An antibody Fv against a DUF6527 family protein

A tryptophan in a loop was the most distinctive residue of this site on the target, a DUF6527 family protein from Gammaproteobacteria. In the starting Fv, CDR-H2 and CDR-H3 met around its indole ring. Nothing was assayed, so all structures and effects on binding are model predictions.

Target sequence: MIWLARIWAAIRKVVSRWFETELRTYRVEGDTLPKYIHSNHLIHLVDDGESWSAAFMCPCGCGDVLEVALIKNARQSWTLSVDAENRPTLHPSIWRTTGCRSHFWIRKGHIHWCGKTG

Starting Fv: VH: QVQLVQSGAEVKKPGSSVKVSCKASGGPLSNILLGWVRQAPGQGLEWVGSVIAIFGDTNYARKFQGRVTITADKSSNIAYMELTSLRFEDTAVYYCARDGVEGGEPDVVGIKLLFAVWGQGTTVTVSS VL: QSALTQPPSASGSPGQSVTISCTGTYNDDDGFDEVSWYQQHAGKVPKLMIFEVDERPSGVPDRFSGSKSGNTASLTVSGLQAEDEADYYCSSLDWYDDRLVFGGGTKLTVL

Numbering is sequential along each chain. Antibody residues are marked heavy or light, and unmarked residues are the target's.

The first variant was light D29G/E52Y/Y96H. Light Asp29 had formed a salt bridge with Lys108, while light Glu52 and Tyr96 had no consistent partners. The variant was a poorer predicted binder than its parent, the starting Fv, and could not be placed reliably. Losing the salt bridge was a plausible cause, though it was not tested separately.

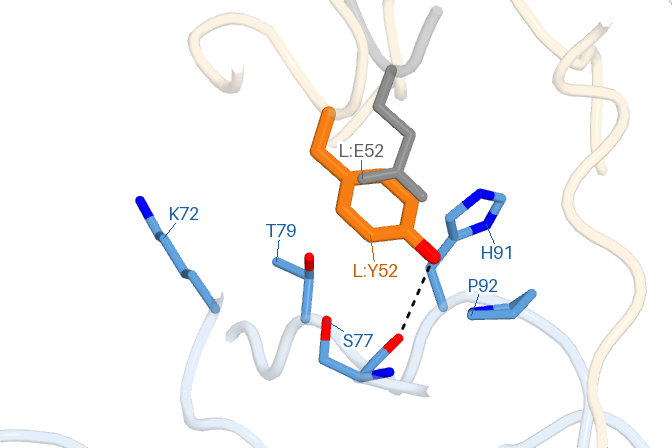
Light E52Y near Lys72 and Ser77, with the old side chain gray, the new one orange and target residues blue. In every panel, a dashed line is a polar contact in that particular model; a bond that most other predictions lack is treated as absent in the text.

Heavy F55E/D57Q changed two residues lying against Trp95, the phenylalanine also reaching Thr97 and Arg101. By the score it was about level, and the parent stayed. Heavy Glu55 leaned on Trp95 and hydrogen-bonded to it, while heavy Gln57 met Gly115. The polar bond may have offset the lost aromatic packing.

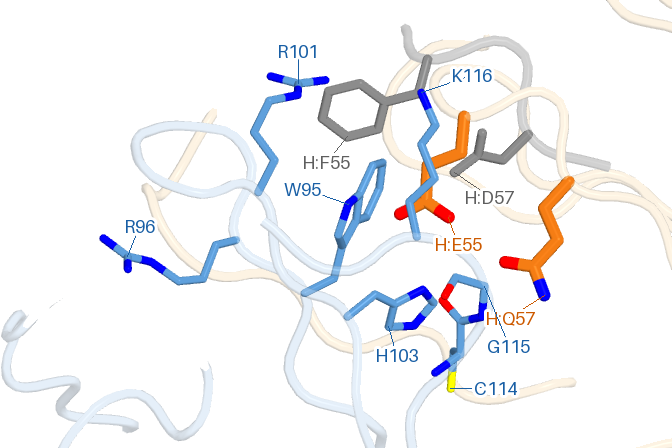
Heavy F55E/D57Q with Trp95, Arg101 and Gly115.

Next came heavy D57E/D107P/G110L. Heavy Asp57 had touched Trp95, heavy Asp107 had paired backbones with Thr97, and heavy Gly110 had grazed Gln76, Trp78, Pro92 and Ser93. The model judged this variant far less likely to bind and found no convincing pose. Proline lacks an amide hydrogen and leucine needs room, so either could have disturbed CDR-H3.

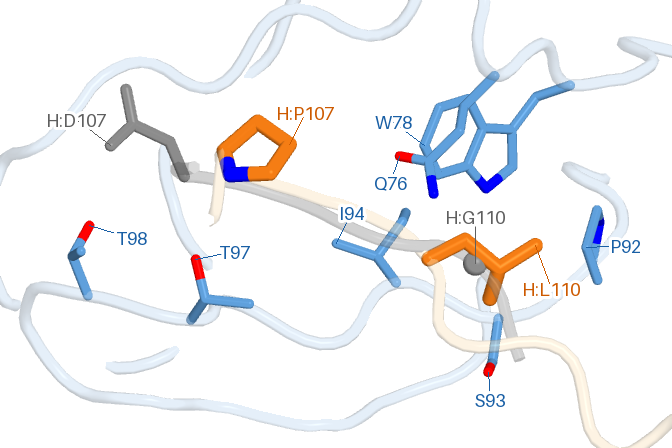
Heavy D107P/G110L with Trp78, Pro92 and Thr97.

Heavy G103K replaced a glycine that just brushed Arg75. It was inferior by the score, with an uncertain placement. The lysine probably brought positive charge too near the arginine, or the loop needed glycine's flexibility.

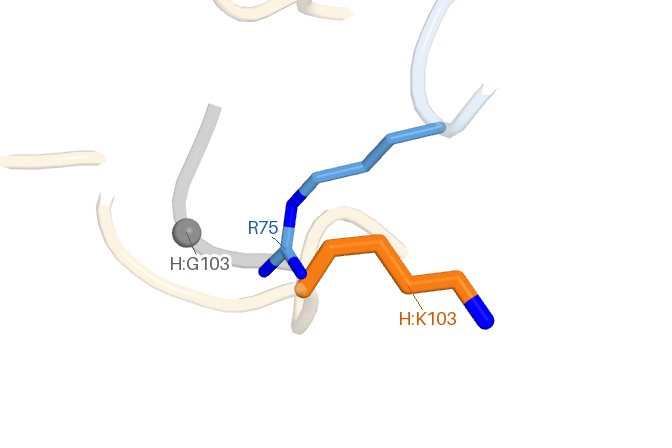
Heavy G103K laid onto the parent's pose, beside Arg75.

Heavy G110E altered only the glycine facing Gln76, Trp78, Pro92 and Ser93. The result was a much poorer predicted binder, with no dependable pose. The space there was presumably too tight for glutamate, and those neighbours offered no opposing charge.

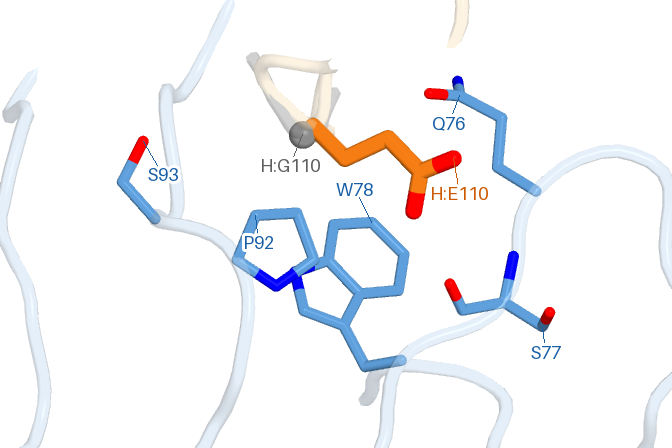
Heavy G110E among Gln76, Trp78, Pro92 and Ser93.

Heavy D107I/K112E was combined with light D29W. In the parent, heavy Asp107 bonded to Thr97, heavy Lys112 bonded to the Ser77 backbone and rested on Pro92, and light Asp29 paired with Lys108. By the score the combination was far inferior, and its contacts were unresolved. The charge reversal, the lost salt bridge and the branched isoleucine could each have contributed.

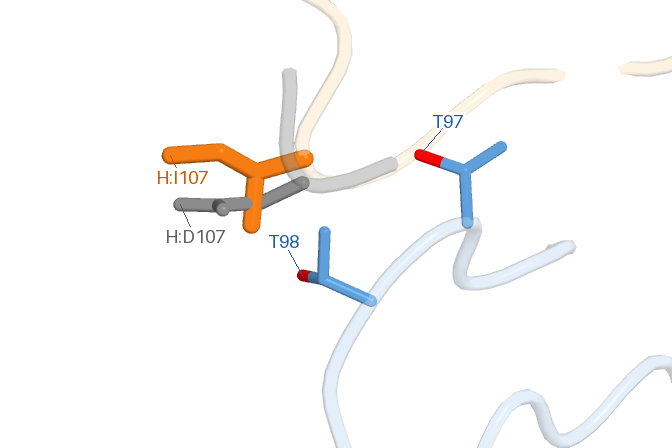
Heavy D107I beside Thr97 and Thr98.

Heavy V109T changed a valine that paired backbones with Trp95 and packed against both it and Thr97. This variant was less likely to bind, by the model, and settled into no clear pose. Threonine has nearly valine's shape, which suggested that a hydroxyl suited this surface less than a methyl did.

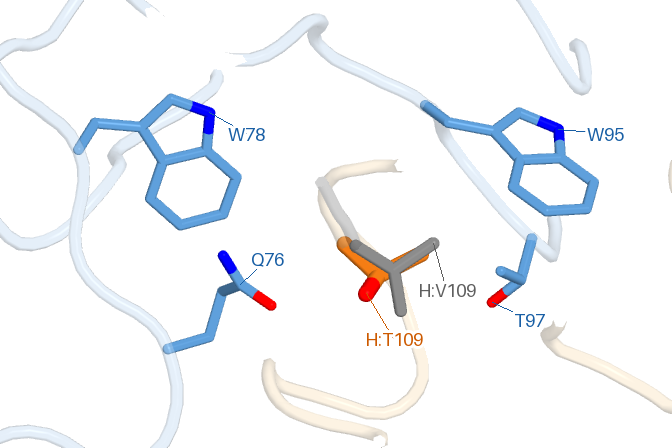
Heavy V109T with Trp78, Trp95 and Thr97.

Heavy N59G/G110R came with light D98I. Heavy Asn59 had no regular contact, heavy Gly110 skimmed the surface around Trp78 and Pro92, and light Asp98 hydrogen-bonded to Trp105. The variant was inferior by the score and could not be positioned with confidence. Crowding by arginine and loss of the hydrogen bond were both reasonable explanations.

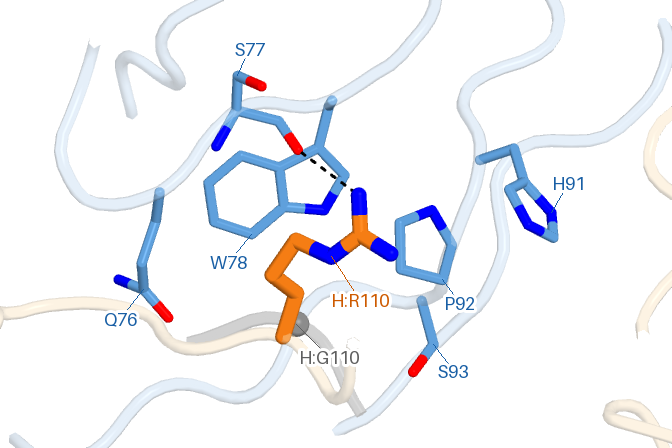
Heavy G110R with Trp78, His91 and Pro92.

Heavy E105F replaced a glutamate in glancing contact with Arg75. It gave a better predicted binder and became the parent. The ring packed against Thr97, although light Glu34 lost its hydrogen bond to His91. A nonpolar contact apparently offered more than a scarcely engaged charge.

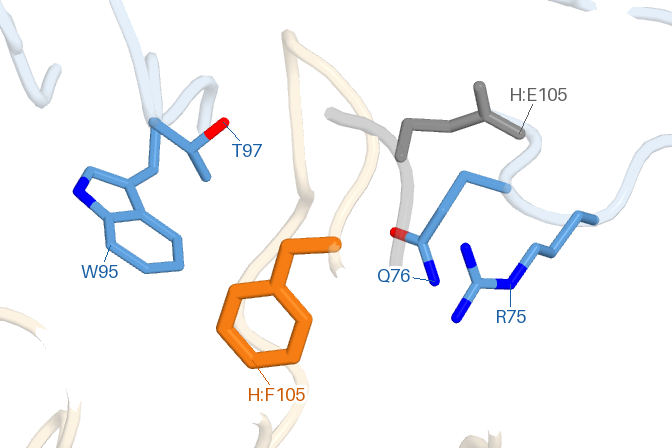
Heavy E105F with Arg75, Gln76 and Thr97.

On that parent came heavy F55Y/D57E/F105M. Heavy Phe55 had lain against Trp95, Thr97 and Arg101, heavy Asp57 now only grazed Arg101, and heavy Phe105 touched Thr97. The model rated the variant less likely to bind. Heavy Tyr55 bonded to the Thr97 backbone but left Trp95, which heavy Glu57 now touched, and heavy Met105 still met Thr97. Exchanging a nonpolar neighbour of the indole for a charged one may have been the cost.

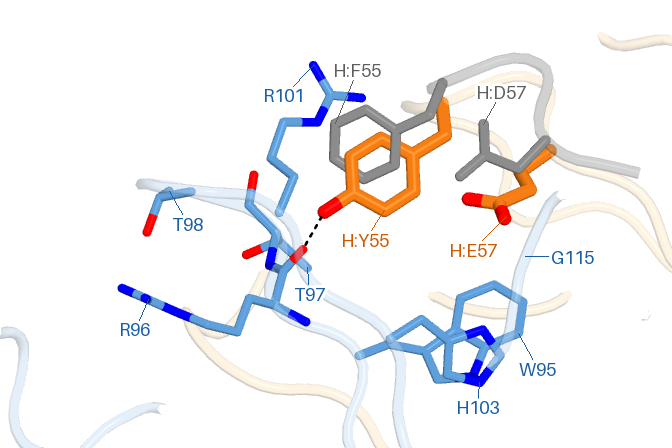
Heavy F55Y/D57E with Trp95, Thr97 and Arg101.

Heavy D57E/D107W changed the aspartate near Arg101 and the one whose backbone bonded to Thr97. It was far inferior by the score, with no trustworthy pose. Since heavy Glu57 had allowed a defined complex in the preceding variant, the bulky tryptophan seemed the likelier cause.

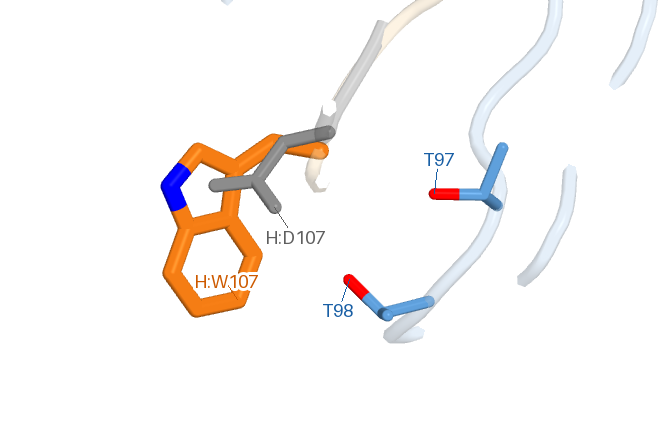
Heavy D107W beside Thr97 and Thr98.

Heavy G103K/D107F replaced residues whose backbones bonded, in this parent, to Arg75 and Thr97 respectively. This was a far poorer predicted binder, and its placement was unclear. The lysine had already been unfavourable alone, but every variant replacing heavy Asp107 had fallen steeply. Backbone contacts did not explain a need for aspartate, though it may have helped shape the loop.

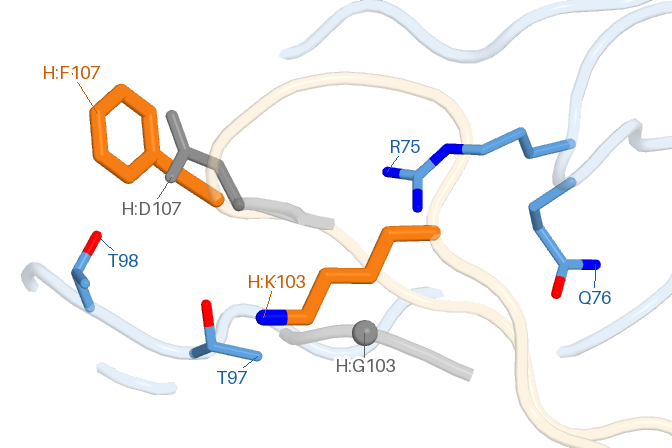
Heavy G103K/D107F with Arg75, Gln76 and Thr97.

Heavy G110A was joined with light W95F/Y96P. The heavy Gly110 backbone had bonded to Gln76. Light Trp95 had touched Arg107 and bonded through its backbone to Trp105, and light Tyr96 had rested on His112. Superior by the score, this variant became the parent. Heavy Ala110 kept the Gln76 bond and added packing against Trp78 and Pro92, suggesting room for a methyl where longer side chains had fared badly. Light Phe95 lay against Trp105, Arg107 and His112, while light Pro96 supplied the backbone bond to Trp105. Either chain could have provided the gain.

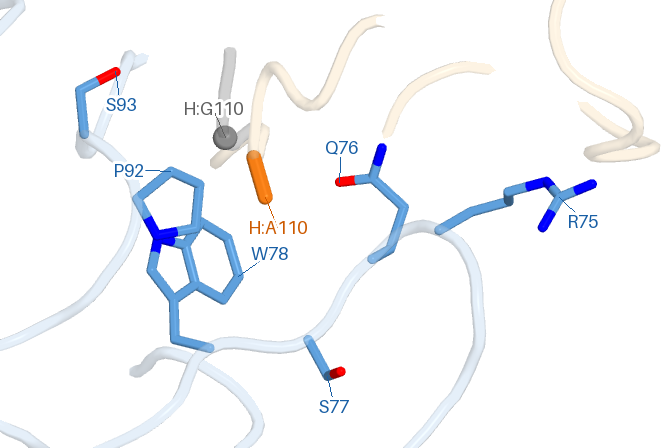
Heavy G110A with Gln76, Trp78 and Pro92.

Heavy I52F/F55L changed an isoleucine touching Trp95 and the phenylalanine spanning Trp95, Thr97 and Arg101. By the model it was more likely to bind, and both substitutions were carried forward. Each new side chain packed against Trp95 and Thr97. Elsewhere, Arg75 gained a salt bridge with heavy Asp99 and a bond to the heavy Asn31 backbone, though it also neared the like charge of heavy Arg98. Heavy Pro106 lost its bond to Thr97, heavy Val109 its packing against Trp95, and heavy Lys112 its contact with Pro92. Moving the ring seemed to reseat the heavy chain, so some of the benefit may have arisen at Arg75.

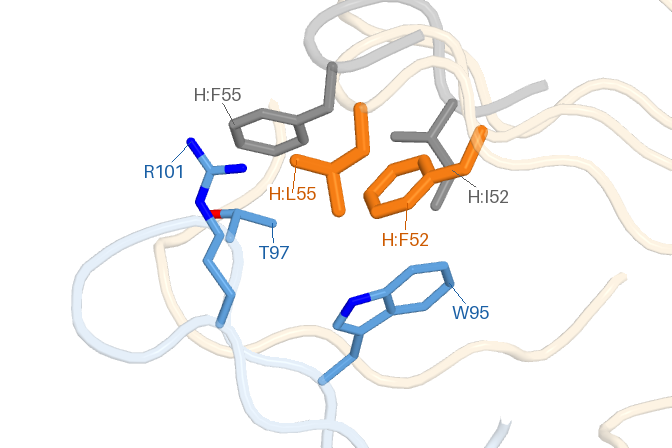
Heavy I52F/F55L with Trp95, Thr97 and Arg101.

Heavy I111P replaced another isoleucine resting on Trp95. The variant was a poorer predicted binder. Proline touched Pro92, Ser93 and Trp95, heavy Val108 reached Ile94, and heavy Pro106 and Lys112 recovered their earlier contacts. However, Arg75 parted from heavy Asn31, Arg98 and Asp99, and the added packing probably did not repay the lost polar bonds.

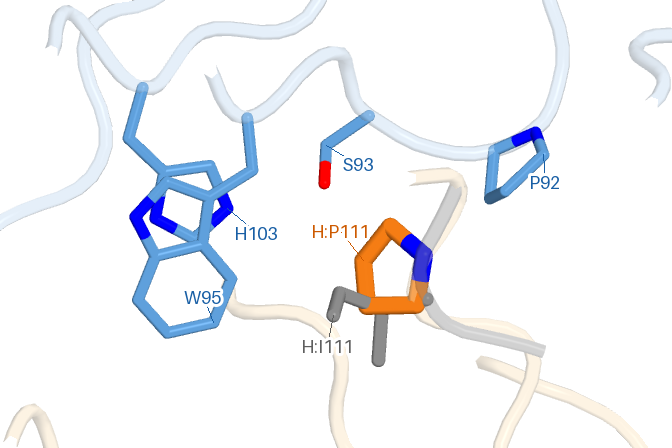
Heavy I111P with Pro92, Ser93 and Trp95.

Heavy A110G/L113H was paired with light E34D. Heavy Ala110 had bonded to Gln76 and sat against Trp78 and Pro92, heavy Leu113 had no lasting contact, and light Glu34 had bonded to Thr79 while touching His91. The variant was inferior by the score, so the parent stayed. Heavy Gly110 kept only the Gln76 bond, heavy His113 found no partner, and light Asp34 left Thr79 and bonded to His91. Heavy Pro106 and Val109 regained contacts, but Arg75 again lost heavy Asn31, Arg98 and Asp99. That shift, the missing methyl or the shorter acid could have been responsible.

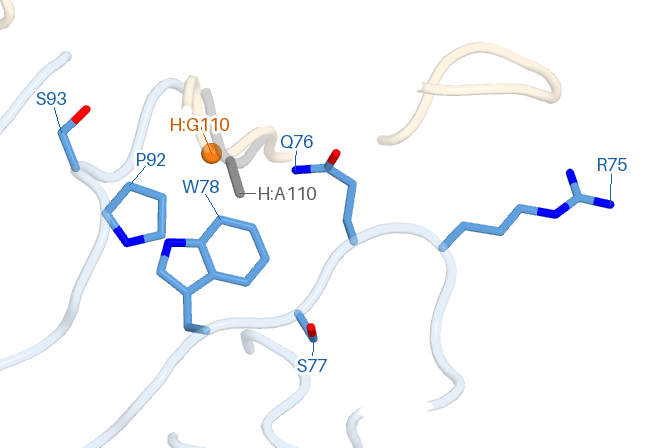
Heavy A110G with Gln76, Trp78 and Pro92.

The best design therefore carried heavy I52F/F55L/E105F/G110A and light W95F/Y96P. It was a far better predicted binder than the starting Fv, with a confidently modelled interface.

Final Fv: VH: QVQLVQSGAEVKKPGSSVKVSCKASGGPLSNILLGWVRQAPGQGLEWVGSVFAILGDTNYARKFQGRVTITADKSSNIAYMELTSLRFEDTAVYYCARDGVEGGFPDVVAIKLLFAVWGQGTTVTVSS VL: QSALTQPPSASGSPGQSVTISCTGTYNDDDGFDEVSWYQQHAGKVPKLMIFEVDERPSGVPDRFSGSKSGNTASLTVSGLQAEDEADYYCSSLDFPDDRLVFGGGTKLTVL

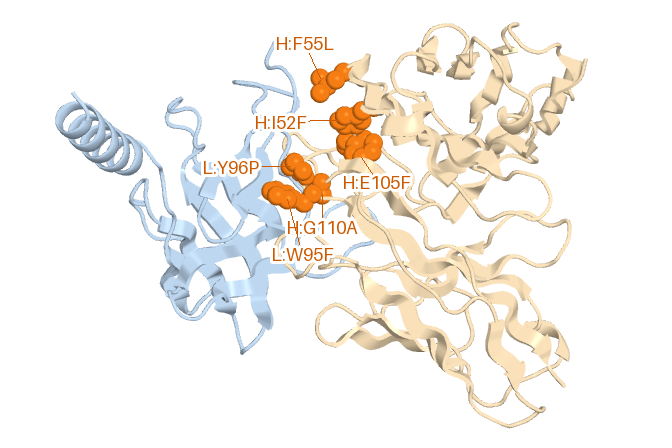
The final complex, with the target pale blue, the Fv pale orange and side chains differing from the start as orange spheres.

The predictions favoured nonpolar cover around Trp95 and Thr97, from heavy Phe52, Leu55 and Ile111, alongside backbone pairing through heavy Asp107 and Val109. Alanine appeared to suit heavy position 110, against Trp78 and Pro92. Phenylalanine was preferred to glutamate at heavy position 105, where it ended up against Arg75. The best model also set acids opposite the target's bases, with heavy Asp99 at Arg75, light Asp29 at Lys108, light Asp33 at Arg107, and light Asp54 and Glu55 at Lys72. Trp105 took aromatic packing from light Phe95 and hydrogen bonds from light Asp98 and the light Pro96 backbone.

Single substitutions argued against lysine at heavy 103, threonine at heavy 109, glutamate at heavy 110 and proline at heavy 111. With less certainty, the predictions favoured keeping heavy Asp107, avoiding any long side chain at heavy 110, and preserving the polar bonds to Arg75 over extra packing nearby.